Mutations at the interface of a nanobody with Cmr5

The target was Cmr5 from Chromatiales, a protein associated with the CRISPR type III-B/RAMP module. Its sequence, possibly a single domain, was: MSQIRSHQLAKAAFERVQARSKPQFEACQKAYGALAHKLPVLILQHGLAQATGFLLAKGKDEHIALLNDLAQVLGVPSSGNGDGEALHQRIIEADAAKTMLLTRQALDASGWLKRYVQGVLKVDATGESSFESAAGAE

The site was a largely helical surface with adjoining loops. The starting nanobody was: EVQLVESGGGLVQPGRSLTLSCAASGFIFSFYIMGWYRQAPGKQRELVAAIFAESTSYADSVKGRFTISRDNAKNSIYLQMNSLRPEDTALYYCAALRLAYPDTFGYWGQGTQVTVSS

The predicted pose of the binder on its target:
């Protein structure tokens, strides 16, 4: 599967983060957002296979949600959601050339997810709401 | 087999308090967003309160009056409802949702009736 343009990644990431803005998920936004802010650094520091493996192994709902969203953005869907387990499987089976391509695409995708978590969910790098921090709200 | 069993509903006077309980089984309780929804006659079901790990959220109409809590050891959630008003009259449902699969499913209990009447 060829992921050709950054704008396609941005659109997919926007849609995934927007799904997390629904009222039934409000209680989870801080946990998901904090993890989304860390994902680009996790990929850079540990590599794509270890970053996605960490999310899968940790297994908490927000970890699996973020991995599924990354999978969706990268074009690995299953039944209306991203299939994070299938994404991880593709990563660990990839040769060196494919790993380099997937890593570049995943860094771009995770960058858009992080950006939209900050802009759409208003969750900063510490996991606190930007609105709450700016307004001094409780 | 997934089960969500609500209890604690009843008839109460305005201004009084009531505690709802929901006992859950058949799934890994800590992985789910747990919540209370309510449906008044002729109205749509609406979110009342939700809890995920340590984080909570509330509908504006109940903030400051209702408190959701969670006991992972008992696989249960609770809704403490204070300063009850006639408009809180509804069938209250316990629900379990997954953030990871936001568009596909959730589990729901049968509901427990809360009636606030003078």
């Amino acid at each position: 599967m060829s992921q050709i343009r950054s704008h396609q990644l941005a659109k997919a990431a926007f849609e995934r983060v927007q799904a997390r803005s629904k009222p039934q998920f409000e209680a989870c936004q801080k946990a998901y957002g904090a993890l989304a802010h860390k994902l680009p650094v996790l990929i850079l520091q540990h590599g794509l296979a270890q970053a996605t493996g960490f999310l899968l192994a940790k297994g908490k709902d927000e970890h699996i949600a973020l991995l599924n969203d990354l999978a969706q953005v990268l074009g690995v869907p299953s039944s209306g959601n991203g299939d994070g387990e299938a994404l991880h499987q593709r990563i660990i089976e990839a040769d060196a050339a494919k790993t380099m391509l997937l890593t570049r695409q995943a860094l771009d995708a995770s960058g858009w997810l992080k950006r939209y978590v900050q802009g759409v969910l208003k969750v900063d790098a510490t996991g606190e709401s930007s609105f709450e921090s700016a307004a001094g709200a409780e | 087999e997934v089960q969500l069993v609500e209890s604690g509903g009843g008839l109460v006077q305005p201004g009084r308090s009531l505690t709802l309980s929901c006992a859950a089984s058949g799934f890994i309780f800590s992985f789910y967003i747990m919540g209370w929804y309510r449906q008044a006659p002729g109205k749509q079901r609406e979110l009342v309160a939700a809890i995920f790990a340590e984080s909570t959220s509330y509908a504006d109409s109940v903030k400051g009056r209702f408190t959701i809590s969670r006991d992972n050891a008992k696989n249960s959630i609770y809704l403490q409802m204070n300063s009850l008003r006639p408009e809180d009259t509804a069938l209250y449902y316990c629900a379990a949702l997954r953030l990871a699969y936001p568009d596909t499913f959730g589990y729901w209990g049968q509901g427990t009736q809360v009636t606030v009447s003078s």

All structures and outcomes here came from computation, and none was measured in an assay. Numbering runs sequentially along each chain. Mutated positions belong to the binder, and their contact partners to the target.

The first mutant changed S to I at position 57, where the CDR2 serine lay against E26. The predicted change in binding was a large decrease. No reliable pose emerged, perhaps because a branched side chain did not fit there.

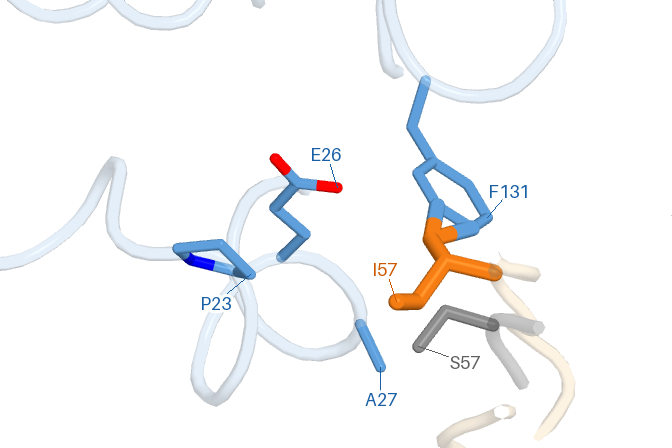
S to I at position 57 near target E26 and A27, with the old side chain gray, the new one orange and target residues blue. Each close-up shows one of several predicted models, with close polar atoms joined by dashes; the text goes by what most predictions agree on, which may be fewer bonds.

The next combined S to G at position 57, R to Q at position 98 and T to S at position 104. S57 had touched E26, while in CDR3, R98 formed a salt bridge with D61 and T104 had no steady partner. The model indicated a severe impairment and could not place the binder confidently. Losing the charge pair may have contributed.

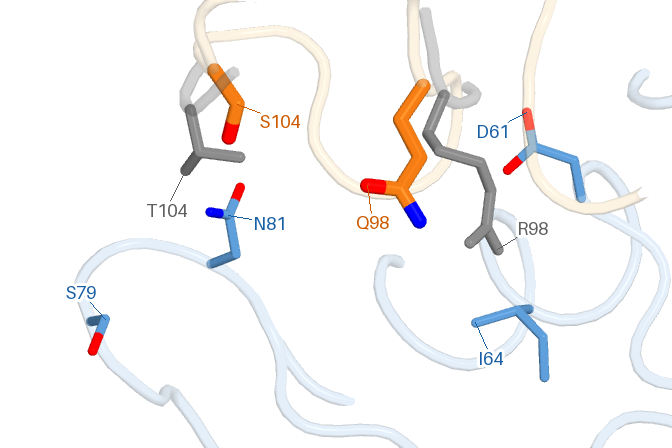
R to Q at position 98 and T to S at position 104, with target D61 and N81.

F to Y at position 52 added a hydroxyl to a CDR2 ring resting on A27, C28, D61 and E62. It was predicted to help binding greatly, and this mutant became the parent. Tyrosine kept those contacts and hydrogen bonded to E62 and the D61 backbone, which probably explained the gain.

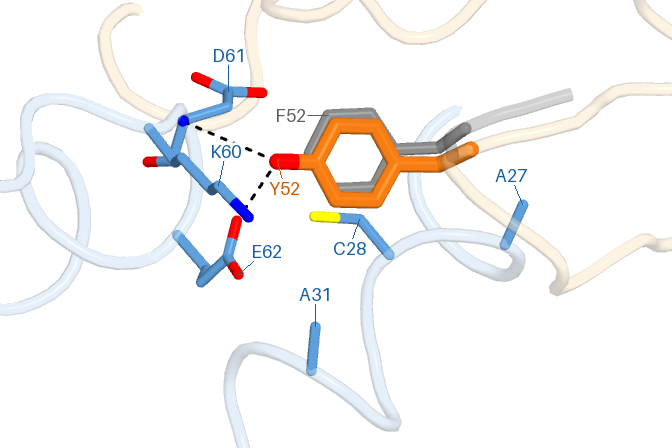
F to Y at position 52, with target A27, C28, D61 and E62.

R to F at position 98 replaced the arginine paired with D61. Predicted binding went up, and the mutation was carried forward. Phenylalanine only grazed F25 and D61, but binder F31 gained a backbone hydrogen bond to D61 and binder Y32 settled against it, while binder Y52 lost hold of it. The benefit may therefore have been indirect.

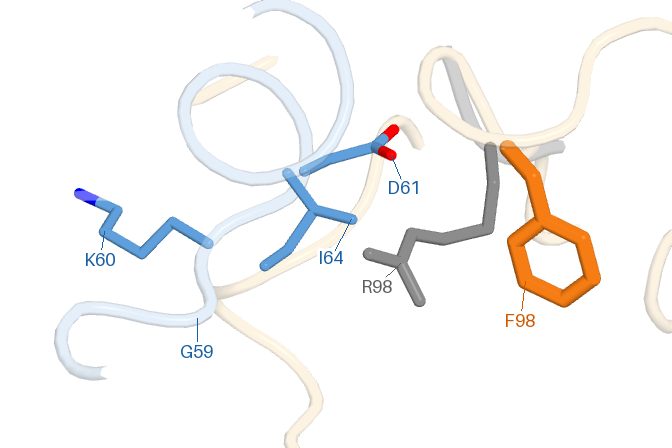
R to F at position 98, with target D61 and I64.

F to K at position 31 altered a CDR1 residue that leaned on G59 and K60 and bonded to the D61 backbone. The computed result was a large decrease in binding. Lysine scarcely reached G59 and D61, and binder Y32 left D61, suggesting that this parent relied on the ring to seat CDR1.

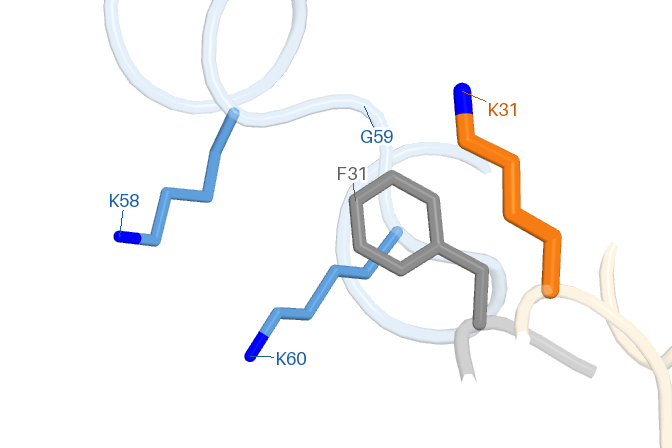
F to K at position 31, with target G59 and K60.

P to D at position 102 put a charge where a CDR3 proline had met F25. A severe impairment was predicted, with no dependable pose. Proline's nonpolar surface or its restraint of the loop may have mattered.

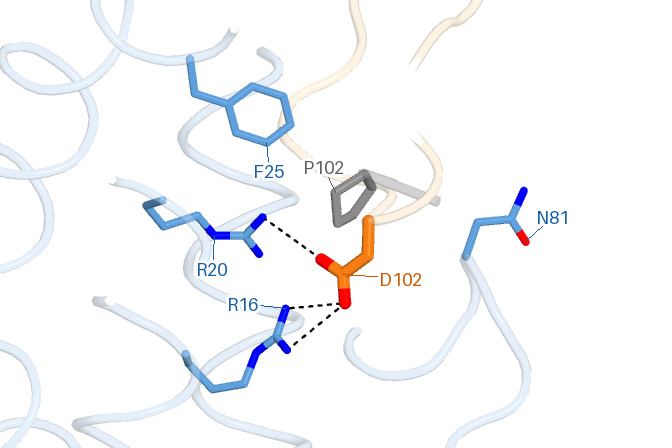
P to D at position 102, with target R20 and F25.

Y to F at position 32, S to G at position 57 and L to V at position 97 together replaced residues touching D61, E26 and Q24, respectively. The set was predicted to hurt binding. F32 still met D61 and V97 added F25, but G57 only skimmed E26 and A27, and binder L47 lost Q24. No single cause could be assigned.

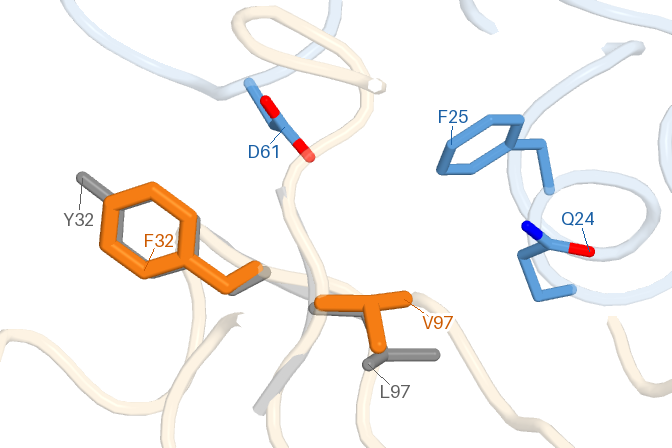
L to V at position 97 and Y to F at position 32, with target Q24, F25 and D61.

Another mutant joined F to S at position 31, L to A at position 99 and F to P at position 105. F31 had engaged G59 through D61, and F105 had no steady partner. L99, in CDR3, had nestled among target R20, F25, C28, Y32, D61, E62 and A65. Modelled binding went down. A99 kept its backbone bonds to R20 and D61 but otherwise met only C28, while S31 just brushed D61. Loosening of CDR1 was again a plausible cause.

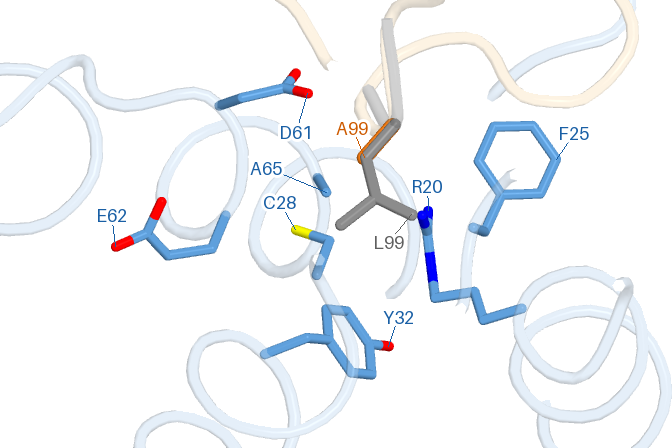
L to A at position 99, with target R20, F25, C28 and D61.

F to K at position 31, F to R at position 98 and L to A at position 99 were then combined. F31 had engaged G59 through D61, F98 had grazed F25 and D61, and L99 had covered the patch around C28. The predicted change was an increase in binding, making this the parent. R98 restored the D61 salt bridge and binder Y52 regained its bond to the D61 backbone, while K31 made little contact and A99 kept its backbone bonds and C28. Since lysine alone had fared badly, the mutations apparently depended on one another.

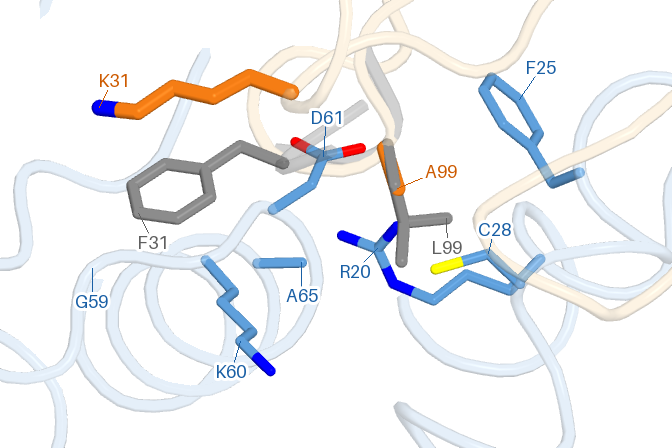
L to A at position 99 and F to K at position 31, with target C28, G59 and D61.

I to L at position 33, A to S at position 50 and Y to R at position 52 came together. I33 had rested on F25 and C28, A50 had brushed A27, and Y52 had bonded to D61 and E62. The prediction was a severe impairment, and without a trustworthy pose the contacts could not explain it.

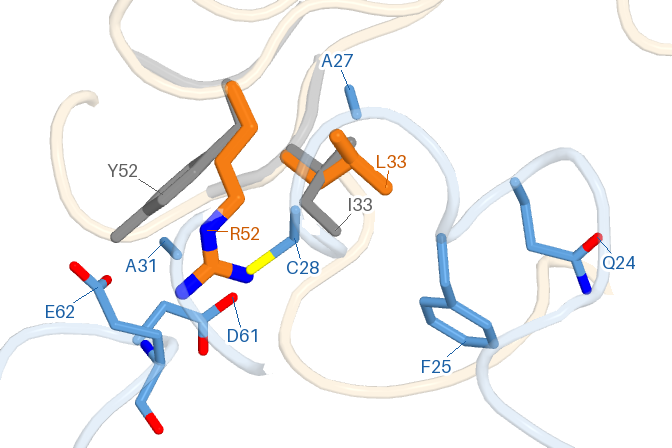
Y to R at position 52 and I to L at position 33, laid onto the parent's pose beside target F25, C28 and E62.

A to I at position 99 enlarged a residue that touched C28 and bonded through its backbone to R20 and D61. It was predicted to leave binding about the same, so the parent stayed. Isoleucine added packing against D61, E62 and A65 to no evident benefit.

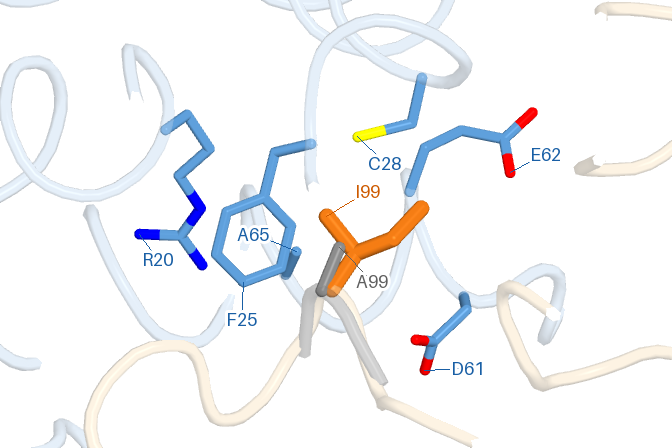
A to I at position 99, with target C28, E62 and A65.

A to P at position 100 changed a CDR3 residue lying on I64 and A65, its backbone bonded to D61 and N68. Computed binding was sharply down, with no reliable pose. Proline lacks an amide hydrogen and restricts the backbone, so it probably disrupted that bonding.

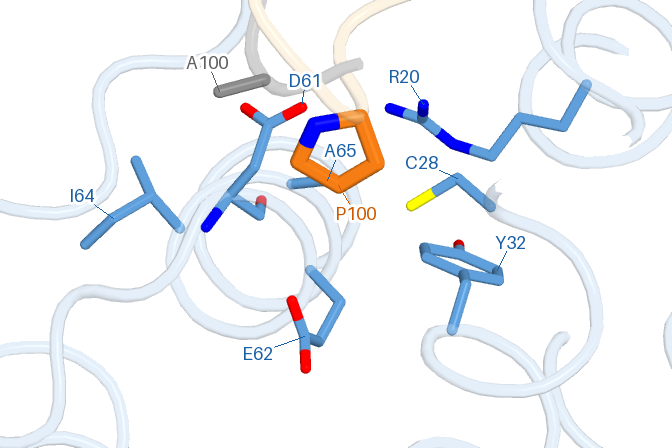
A to P at position 100, laid onto the parent's pose beside target D61, I64 and A65.

R to K at position 98, Y to S at position 101 and P to D at position 102 were tried jointly. R98 had paired with D61, Y101 had skimmed I64, N68 and N81, and P102 had met F25. A decrease in binding was predicted. K98 touched D61 without a salt bridge, and S101 had no steady partner. D102 formed salt bridges with R16 and R20 but sat near D69, whose like charge may have offset them.

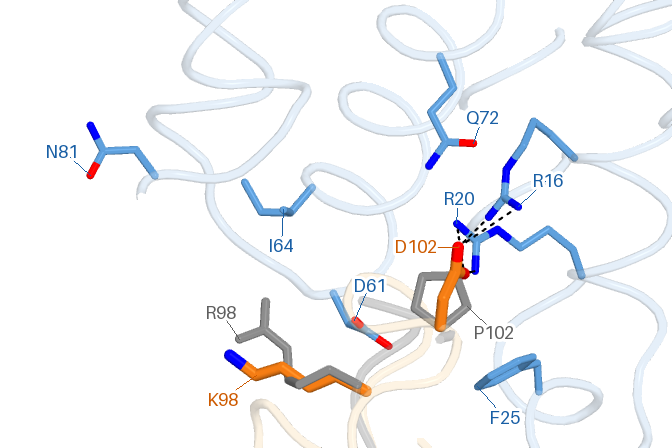
P to D at position 102 and R to K at position 98, with target R16, R20 and D61.

A to L at position 99 returned leucine in place of the alanine touching C28. The model indicated an impairment, although leucine kept the backbone bonds and added packing on target R20, F25, Y32, E62 and A65. The contacts did not explain this, and the tolerance of isoleucine pointed to shape more than size.

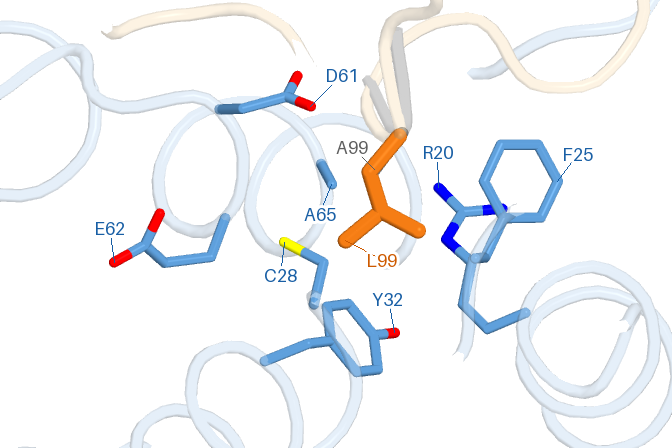
A to L at position 99, with target F25, C28, Y32 and A65.

Y to S at position 101 and P to D at position 102 were also combined with D to N at position 103. Y101 had skimmed I64, N68 and N81, P102 had met F25, and D103 had brushed G80 and N81. The set was predicted to hurt binding. D102 paired with R16, N103 grazed F25, and S101 made no lasting contact. The new salt bridge seemingly did not repay what was removed.

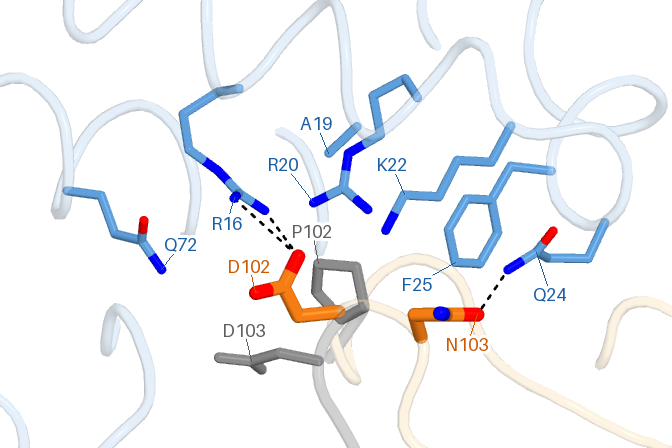
P to D at position 102 and D to N at position 103, with target R16 and F25.

Y to R at position 52 replaced the ring that lay on A27 and C28 and bonded to D61 and E62. Predicted binding was far down. Arginine kept A27 and C28 and formed a salt bridge with E62 but lost D61, suggesting that charge could not substitute for the ring and its hydroxyl.

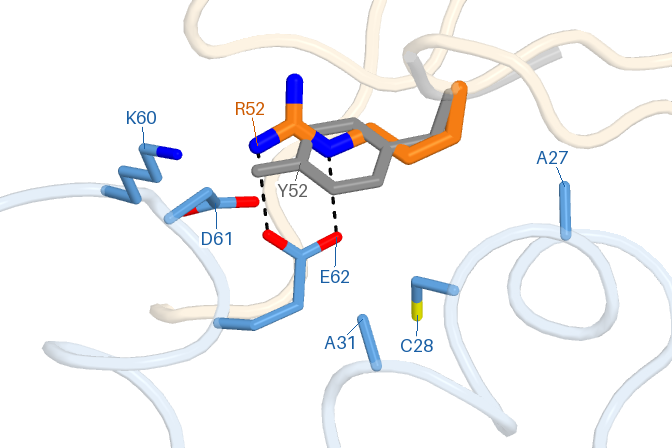
Y to R at position 52, with target A27, C28, D61 and E62.

The best design, predicted to bind far better than the start, carried F to K at position 31, F to Y at position 52 and L to A at position 99: EVQLVESGGGLVQPGRSLTLSCAASGFIFSKYIMGWYRQAPGKQRELVAAIYAESTSYADSVKGRFTISRDNAKNSIYLQMNSLRPEDTALYYCAALRAAYPDTFGYWGQGTQVTVSS

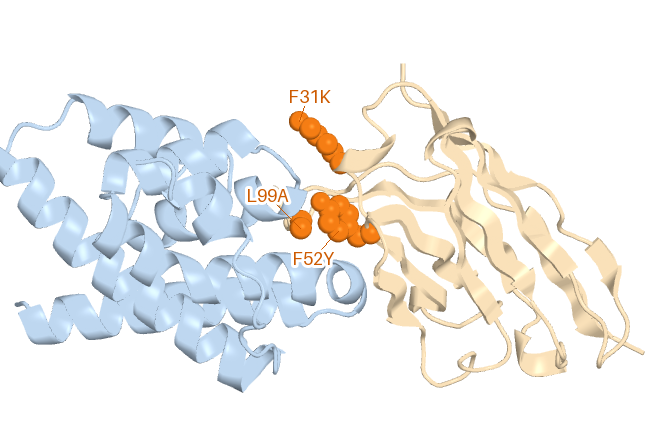
The final complex, with the target pale blue, the binder pale orange and side chains that differ from the start as orange spheres.

Overall, the predictions favored a binder that engaged target D61 from several sides: tyrosine at position 52, which also bonded to E62, arginine at 98, and the backbone of residues 99 and 100. In that setting position 99 suited alanine or isoleucine over leucine. Phenylalanine at 98 was an alternative that appeared to need phenylalanine at 31. Nonpolar binder residues I33, L47, L97 and P102 covered target P23 through F25 and C28, with a small serine at 57 against E26. The predictions disfavored isoleucine at 57, arginine at 52, proline at 100 and aspartate at 102, and did not reliably reward extra packing or new salt bridges.